# Nanobody variants against Bartonella inositol monophosphatase

The starting design was a nanobody that sat against the strands and nearby loops of inositol monophosphatase from Bartonella, using CDR1, CDR3 and part of its framework.

Target sequence: MTETNEKKQYLHLVFGGELKNLKSNQFKNPDDLDVVGIFSSYQSAKEAWQAKAQSSVDNALQRYYIVDLHQFLDTETGDAE

Starting nanobody: QLQLVETGGGLVKPGGSLRLSCVVSGFTSKNNINAWVRQAPGKELEWVSDIISNGGFAYYADSVKGRFTISTDNAKNTLYLQMSSLKPEDTAVYYCARLEIRGLLLRAYWGQGTQVTVSS

Computed backbone of the complex, before any changes:
């Protein structure tokens, strides 16, 4: 593949919260999450994610995620996408 | 659900200023991010600035840092972008965006966009 458009700006969301238990992918409090931010590069998102993961090593249930927002822009609304 | 309506775009000379507004109405959650995202003609979306609902720093892309200021007025449910020292390369459609997060469910809401043209 010769996709050379890697210079595009992509949006990456970092957020997290406490899971109900170690086997769950459900948050204990889904309305009370730690929304870290949206980042214009994967590298800056990864750095933020790593910092949060390090600061929460004492709680195995506290989990953080990096999500590509450009993949979510087509899901529910699209009037101005 | 949520509606976002941008206003304040227009034609301005280089070095000028504009203030964009985005009124947010409808249901909302505690977990949200408010953002301005722009698209210049023939270009991809560019993340300009954001501010997180639970307080903290506003973030700015390097291309606008020192010239643009994001702010909110919670009493009016309004997001602002104060743009100063405008340059022709700031010409773009500016979108207000709101990301609502509930558990692992993420929903993005976008305004219709407002055109900003910086030209002599």

Numbering ran sequentially along each chain, with no antibody scheme. Binder I33, I101, L104 and L106 covered a hydrophobic patch including target L13, F15, V35 and Y65, while binder N31 hydrogen-bonded to the backbone of the target's P30–L33 loop. In the framework, W47 met target Q9, L11 and I38, L45 and W110 lay against target L73, and E44 formed a salt bridge with target K8.

All structures and binding effects here, however plausible, were computed rather than measured.

## L104F

The model said L104F strengthened the interface, and the mutant became the baseline. In CDR3, phenylalanine kept leucine's contacts with target F15, F27 and Y65 but left N25. A ring probably suited these aromatic neighbours. Elsewhere, binder R102 gained packing against target P30 and D31, and binder E44 lost its salt bridge.

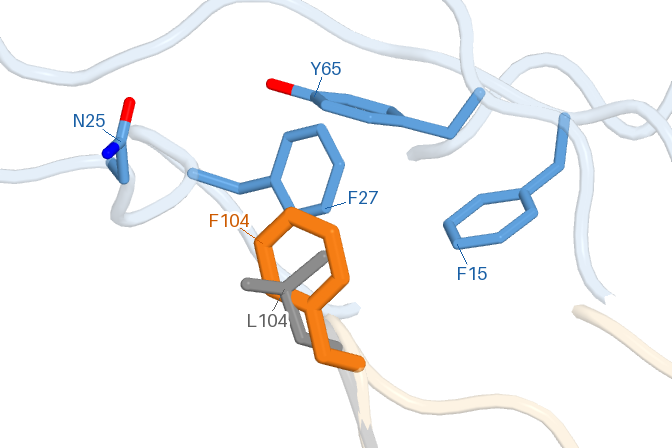
L104F, with the old side chain gray, the new one orange, and target F15, N25, F27 and Y65 blue. The close-ups each come from a single predicted structure, whose polar contacts are dashed; the discussion ignores those that don't recur across predictions.

## F104A

With F104A, the complex was predicted to form less readily. Alanine still touched target Y65 and made a backbone hydrogen bond with N25, but it lost F15 and F27, and the pose shifted. A methyl group seemed too small to span the aromatic cluster, and F104 stayed.

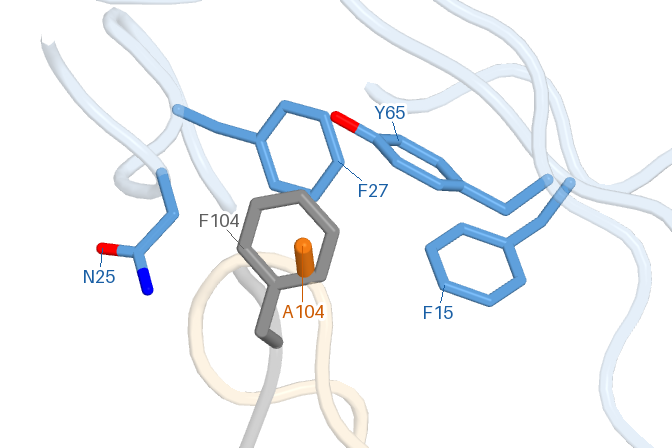
F104A beside target F15, N25, F27 and Y65.

## Y59H

The short version for Y59H: binding was expected to stay about the same. This CDR2 tyrosine only grazed target I38 and S40, and histidine grazed I38, so little appeared to be at stake. Binder L99 lost contact with target L69. The swap was not kept.

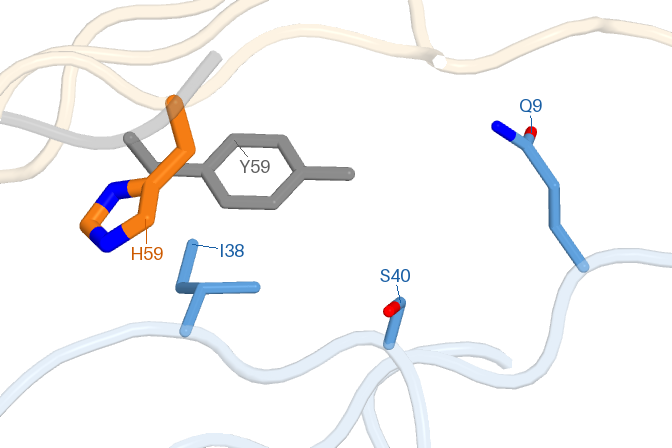
Y59H near target Q9, I38 and S40.

## R102P

For R102P, the predicted consequence was far worse binding. The CDR3 arginine had rested against target P30 and D31 and formed a salt bridge with the latter. The mutant could not be placed reliably and was dropped. Losing the charge, constraining the loop with proline, or both may have been responsible.

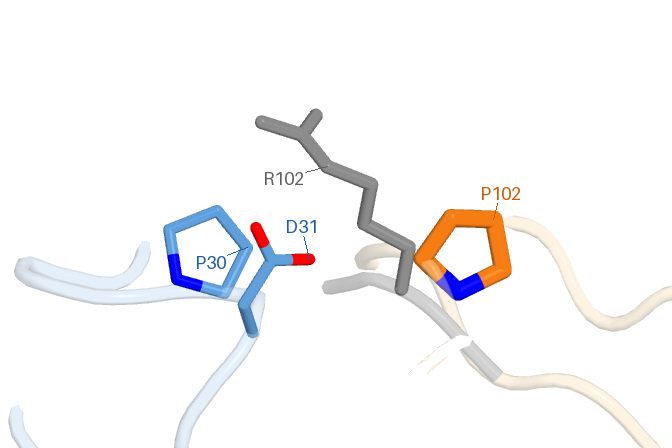
R102P beside target P30 and D31.

## G103W

After G103W, the computed affinity was far lower, and glycine stayed. This CDR3 residue had shared a backbone hydrogen bond with target P30. No dependable pose emerged for the mutant, but the bulky indole may have been hard to fit where the two backbones met.

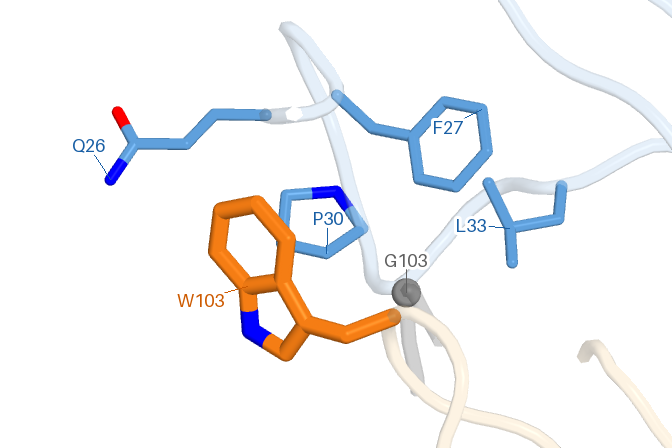
G103W near target Q26, F27, P30 and L33.

## D50K

The model said D50K greatly weakened the interface, so the baseline stood. The CDR2 aspartate had lain against target I38. A longer, oppositely charged side chain may have fitted poorly beside that hydrophobic strand residue, though the mutant's pose was too uncertain to show it.

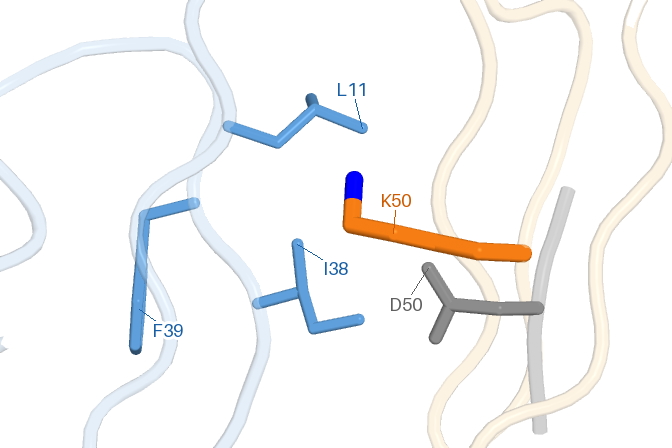
D50K near target L11, I38 and F39.

## N31Y

With N31Y, the complex was predicted to form much less readily, and the swap was discarded. In this baseline, the CDR1 asparagine hydrogen-bonded to the backbone of target D31 and touched L33 and V35. Tyrosine touched all three and bonded to the L33 backbone instead.

The pose shifted, and despite new contacts elsewhere, binder W47 lost its hydrogen bond to target Q9, while binder I33 and I52 left target V35 and V36, respectively. Making room for the ring seemed to disturb the wider interface.

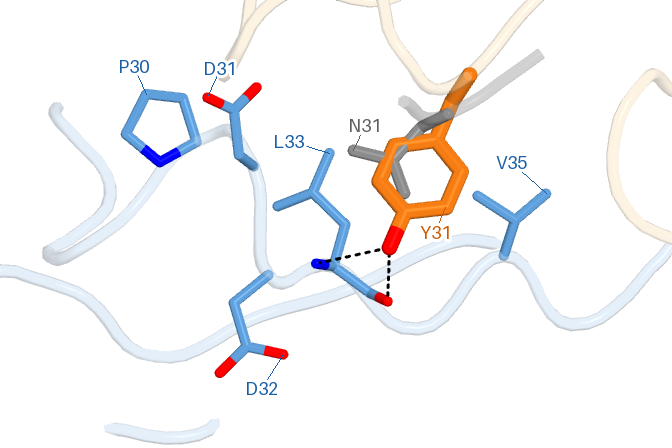
N31Y beside target P30, D31, D32, L33 and V35.

## L99S

The short version for L99S: far worse predicted binding. The CDR3 leucine had packed against target L69, and the mutant gave no trustworthy pose. Small, polar serine probably could not replace that hydrophobic contact. Leucine was retained.

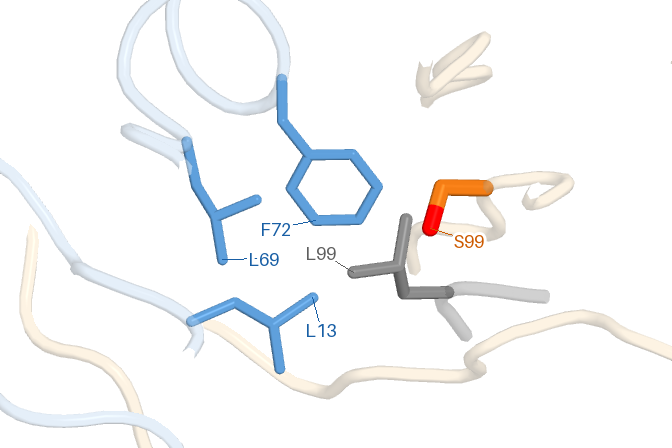
L99S near target L13, L69 and F72.

## G103V

For G103V, modelled binding worsened sharply, and the baseline was unchanged. The pose was unreliable, leaving the fate of glycine's hydrogen bond to target P30 unknown. Valine branches close to the backbone and may have crowded the contact or strained the CDR3 loop.

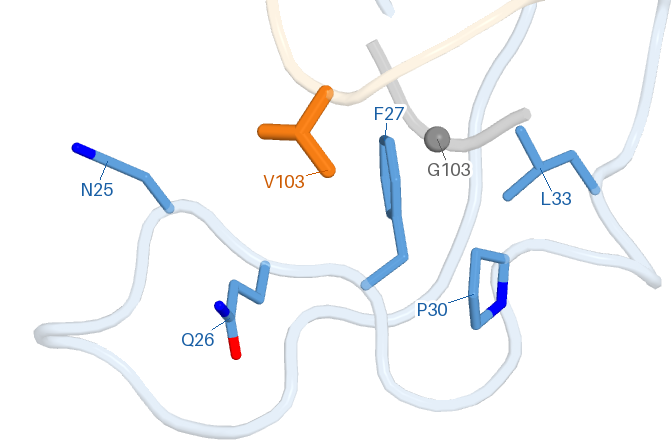
G103V near target N25, Q26, F27, P30 and L33.

## I52P

After I52P, the predicted affinity was higher, and the swap joined L104F in the baseline. Isoleucine had packed against target V35 and V36, which proline only brushed. However, binder D50 gained a hydrogen bond to the backbone of target I38, binder Y59 reached target G37, and binder V37 met target L73. Proline may have helped indirectly, shaping CDR2 so that its neighbours sat better along the strand.

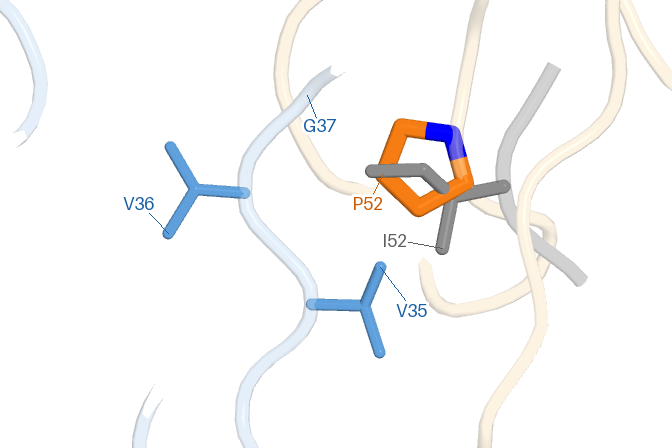
I52P beside target V35, V36 and G37.

## N54Q

The model said N54Q left the interface about as strong. The CDR2 asparagine had only skimmed target L33 and V35, and glutamine found no lasting partner, suggesting a peripheral position. Binder L45 lost contact with target T75. The swap was not carried forward.

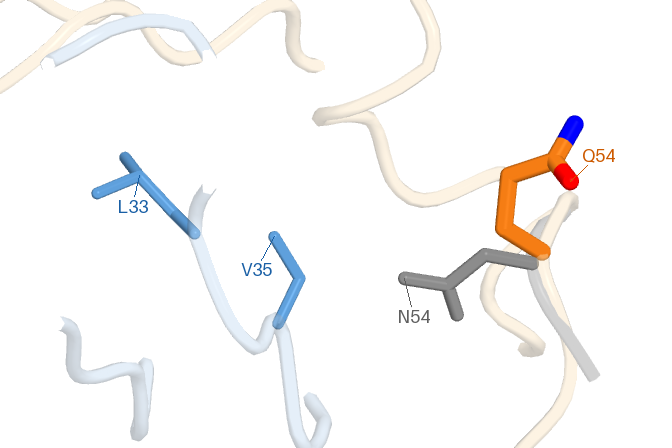
N54Q near target L33 and V35.

## A108R

With A108R, the complex was expected to form about as readily, and alanine stayed. Arginine preserved this CDR3 position's packing against target F72 and added hydrogen bonds to the backbone of Q71, F72 and D74. Binder L99 also reached target F72. The cost of ordering and desolvating a long, charged side chain may have offset these gains.

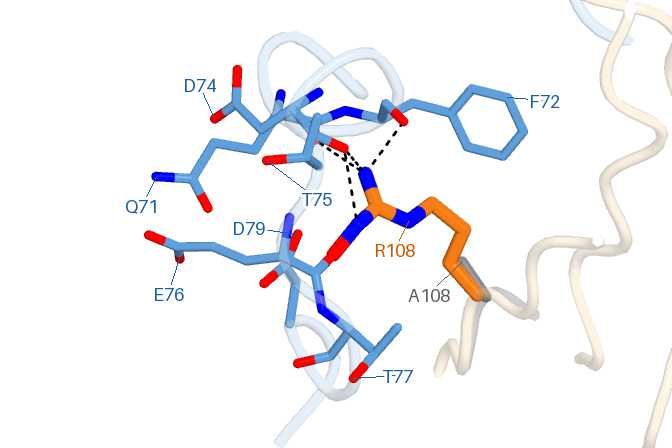
A108R near target Q71, F72, D74 and neighbouring residues.

## G103E

The short version for G103E: little predicted change in binding, so glycine remained. Glutamate traded the backbone hydrogen bond with target P30 for packing against F27 and P30. Binder P52 settled against target V35, while binder N31 lost its bond to target D31.

The position therefore did not strictly require glycine. A flexible side chain may have fitted where tryptophan and valine did not, although those were tried before I52P entered the baseline.

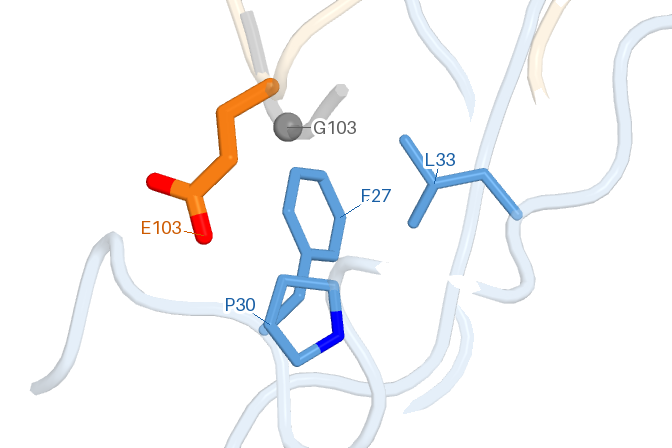
G103E beside target F27, P30 and L33.

## I101L

For I101L, computed binding held about level, and the swap was not adopted. Both CDR3 side chains touched target F15 and V35, but leucine exchanged L13 for L33. Binder L99 lost target L13 and gained F72, and binder L45 lost target T75. The hydrophobic patch seemed to accept either isomer.

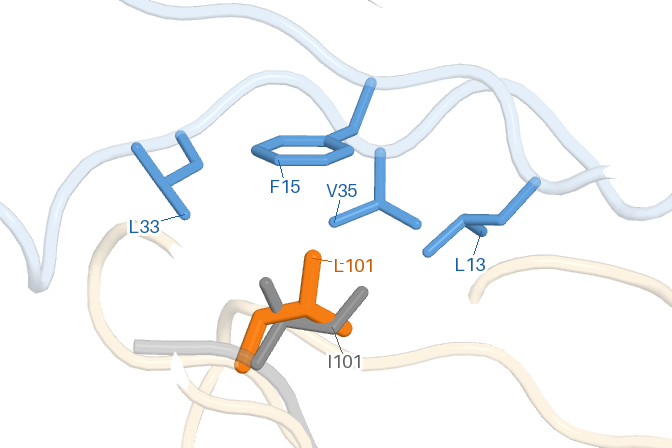
I101L among target L13, F15, L33 and V35.

## N31S

After N31S, the modelled affinity was higher, and the mutant became the baseline. Asparagine had bonded to the backbone of target P30, D31 and L33. Serine bonded to that of D31, D32 and L33, still packing against L33 but no longer against D31. Its short hydroxyl side chain may have fitted the loop more comfortably, consistent with the poor result for bulky tyrosine.

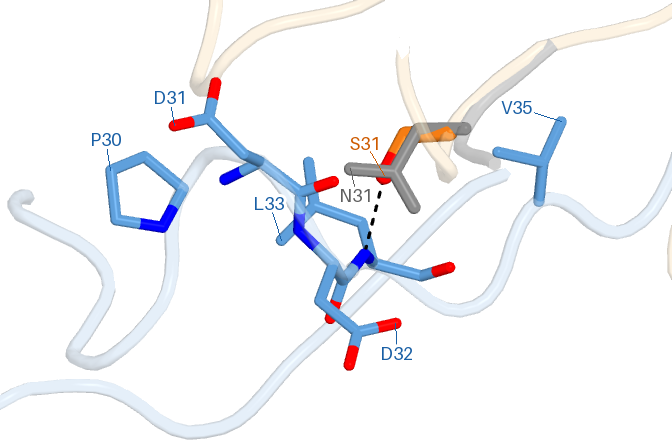
N31S beside target P30, D31, D32, L33 and V35.

## L99F

The model said L99F weakened the interface, and leucine stayed. Phenylalanine kept target L69 but exchanged L13 for I38. Binder L106 also left target L13, gaining L69 and F72, and binder W110 gained target L73. Together with L99S, this suggested a site suited to a medium-sized aliphatic side chain.

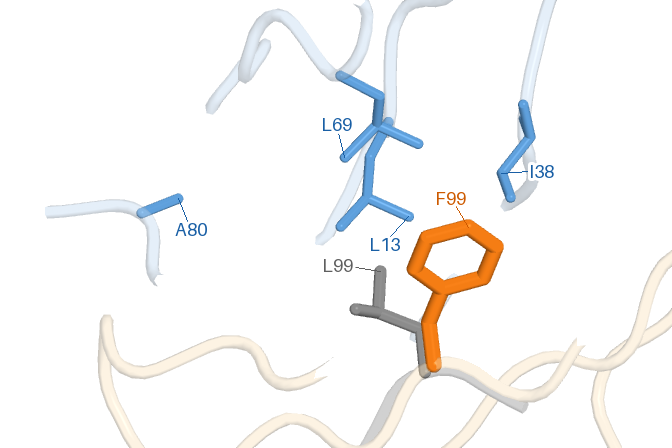
L99F near target L13, I38, L69 and A80.

## L104F, I52P and N31S together

The best design carried these three swaps and was predicted to bind far better than the start, with a confidently modelled interface.

Final nanobody: QLQLVETGGGLVKPGGSLRLSCVVSGFTSKSNINAWVRQAPGKELEWVSDIPSNGGFAYYADSVKGRFTISTDNAKNTLYLQMSSLKPEDTAVYYCARLEIRGFLLRAYWGQGTQVTVSS

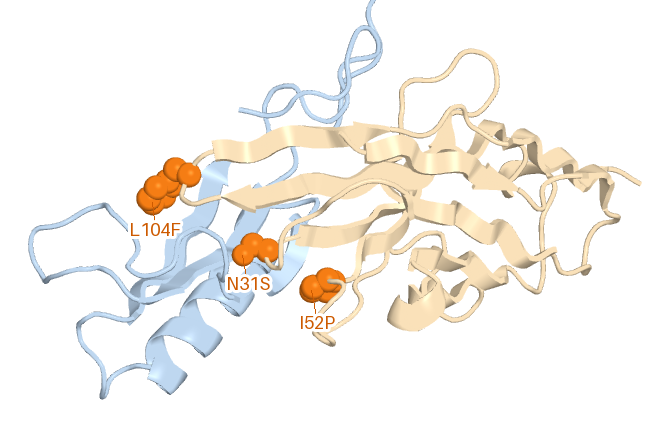
The final complex, with the target pale blue, the binder pale orange and the side chains changed from the start as orange spheres.

## What this target wanted from a binder

The predictions favored a hydrophobic CDR3 over the target's strands: an aromatic ring at binder 104 against target F15, F27 and Y65, leucine at binder 99 against target L13 and L69, and isoleucine or leucine at binder 101. Along the target's P30–L33 loop, they favored small, polar serine at binder 31, salt-bridging arginine at 102, and glycine or glutamate at 103. In CDR2, they favored proline at 52 alongside aspartate at 50. Framework V37, L45, W47 and W110 extended the interface but were not varied.

The binder swaps to avoid, by these predictions, were alanine at 104, serine or phenylalanine at 99, tyrosine at 31, lysine at 50, proline at 102, and tryptophan or valine at 103. Those tried at 54, 59 and 108 made little difference, even when they added hydrogen bonds.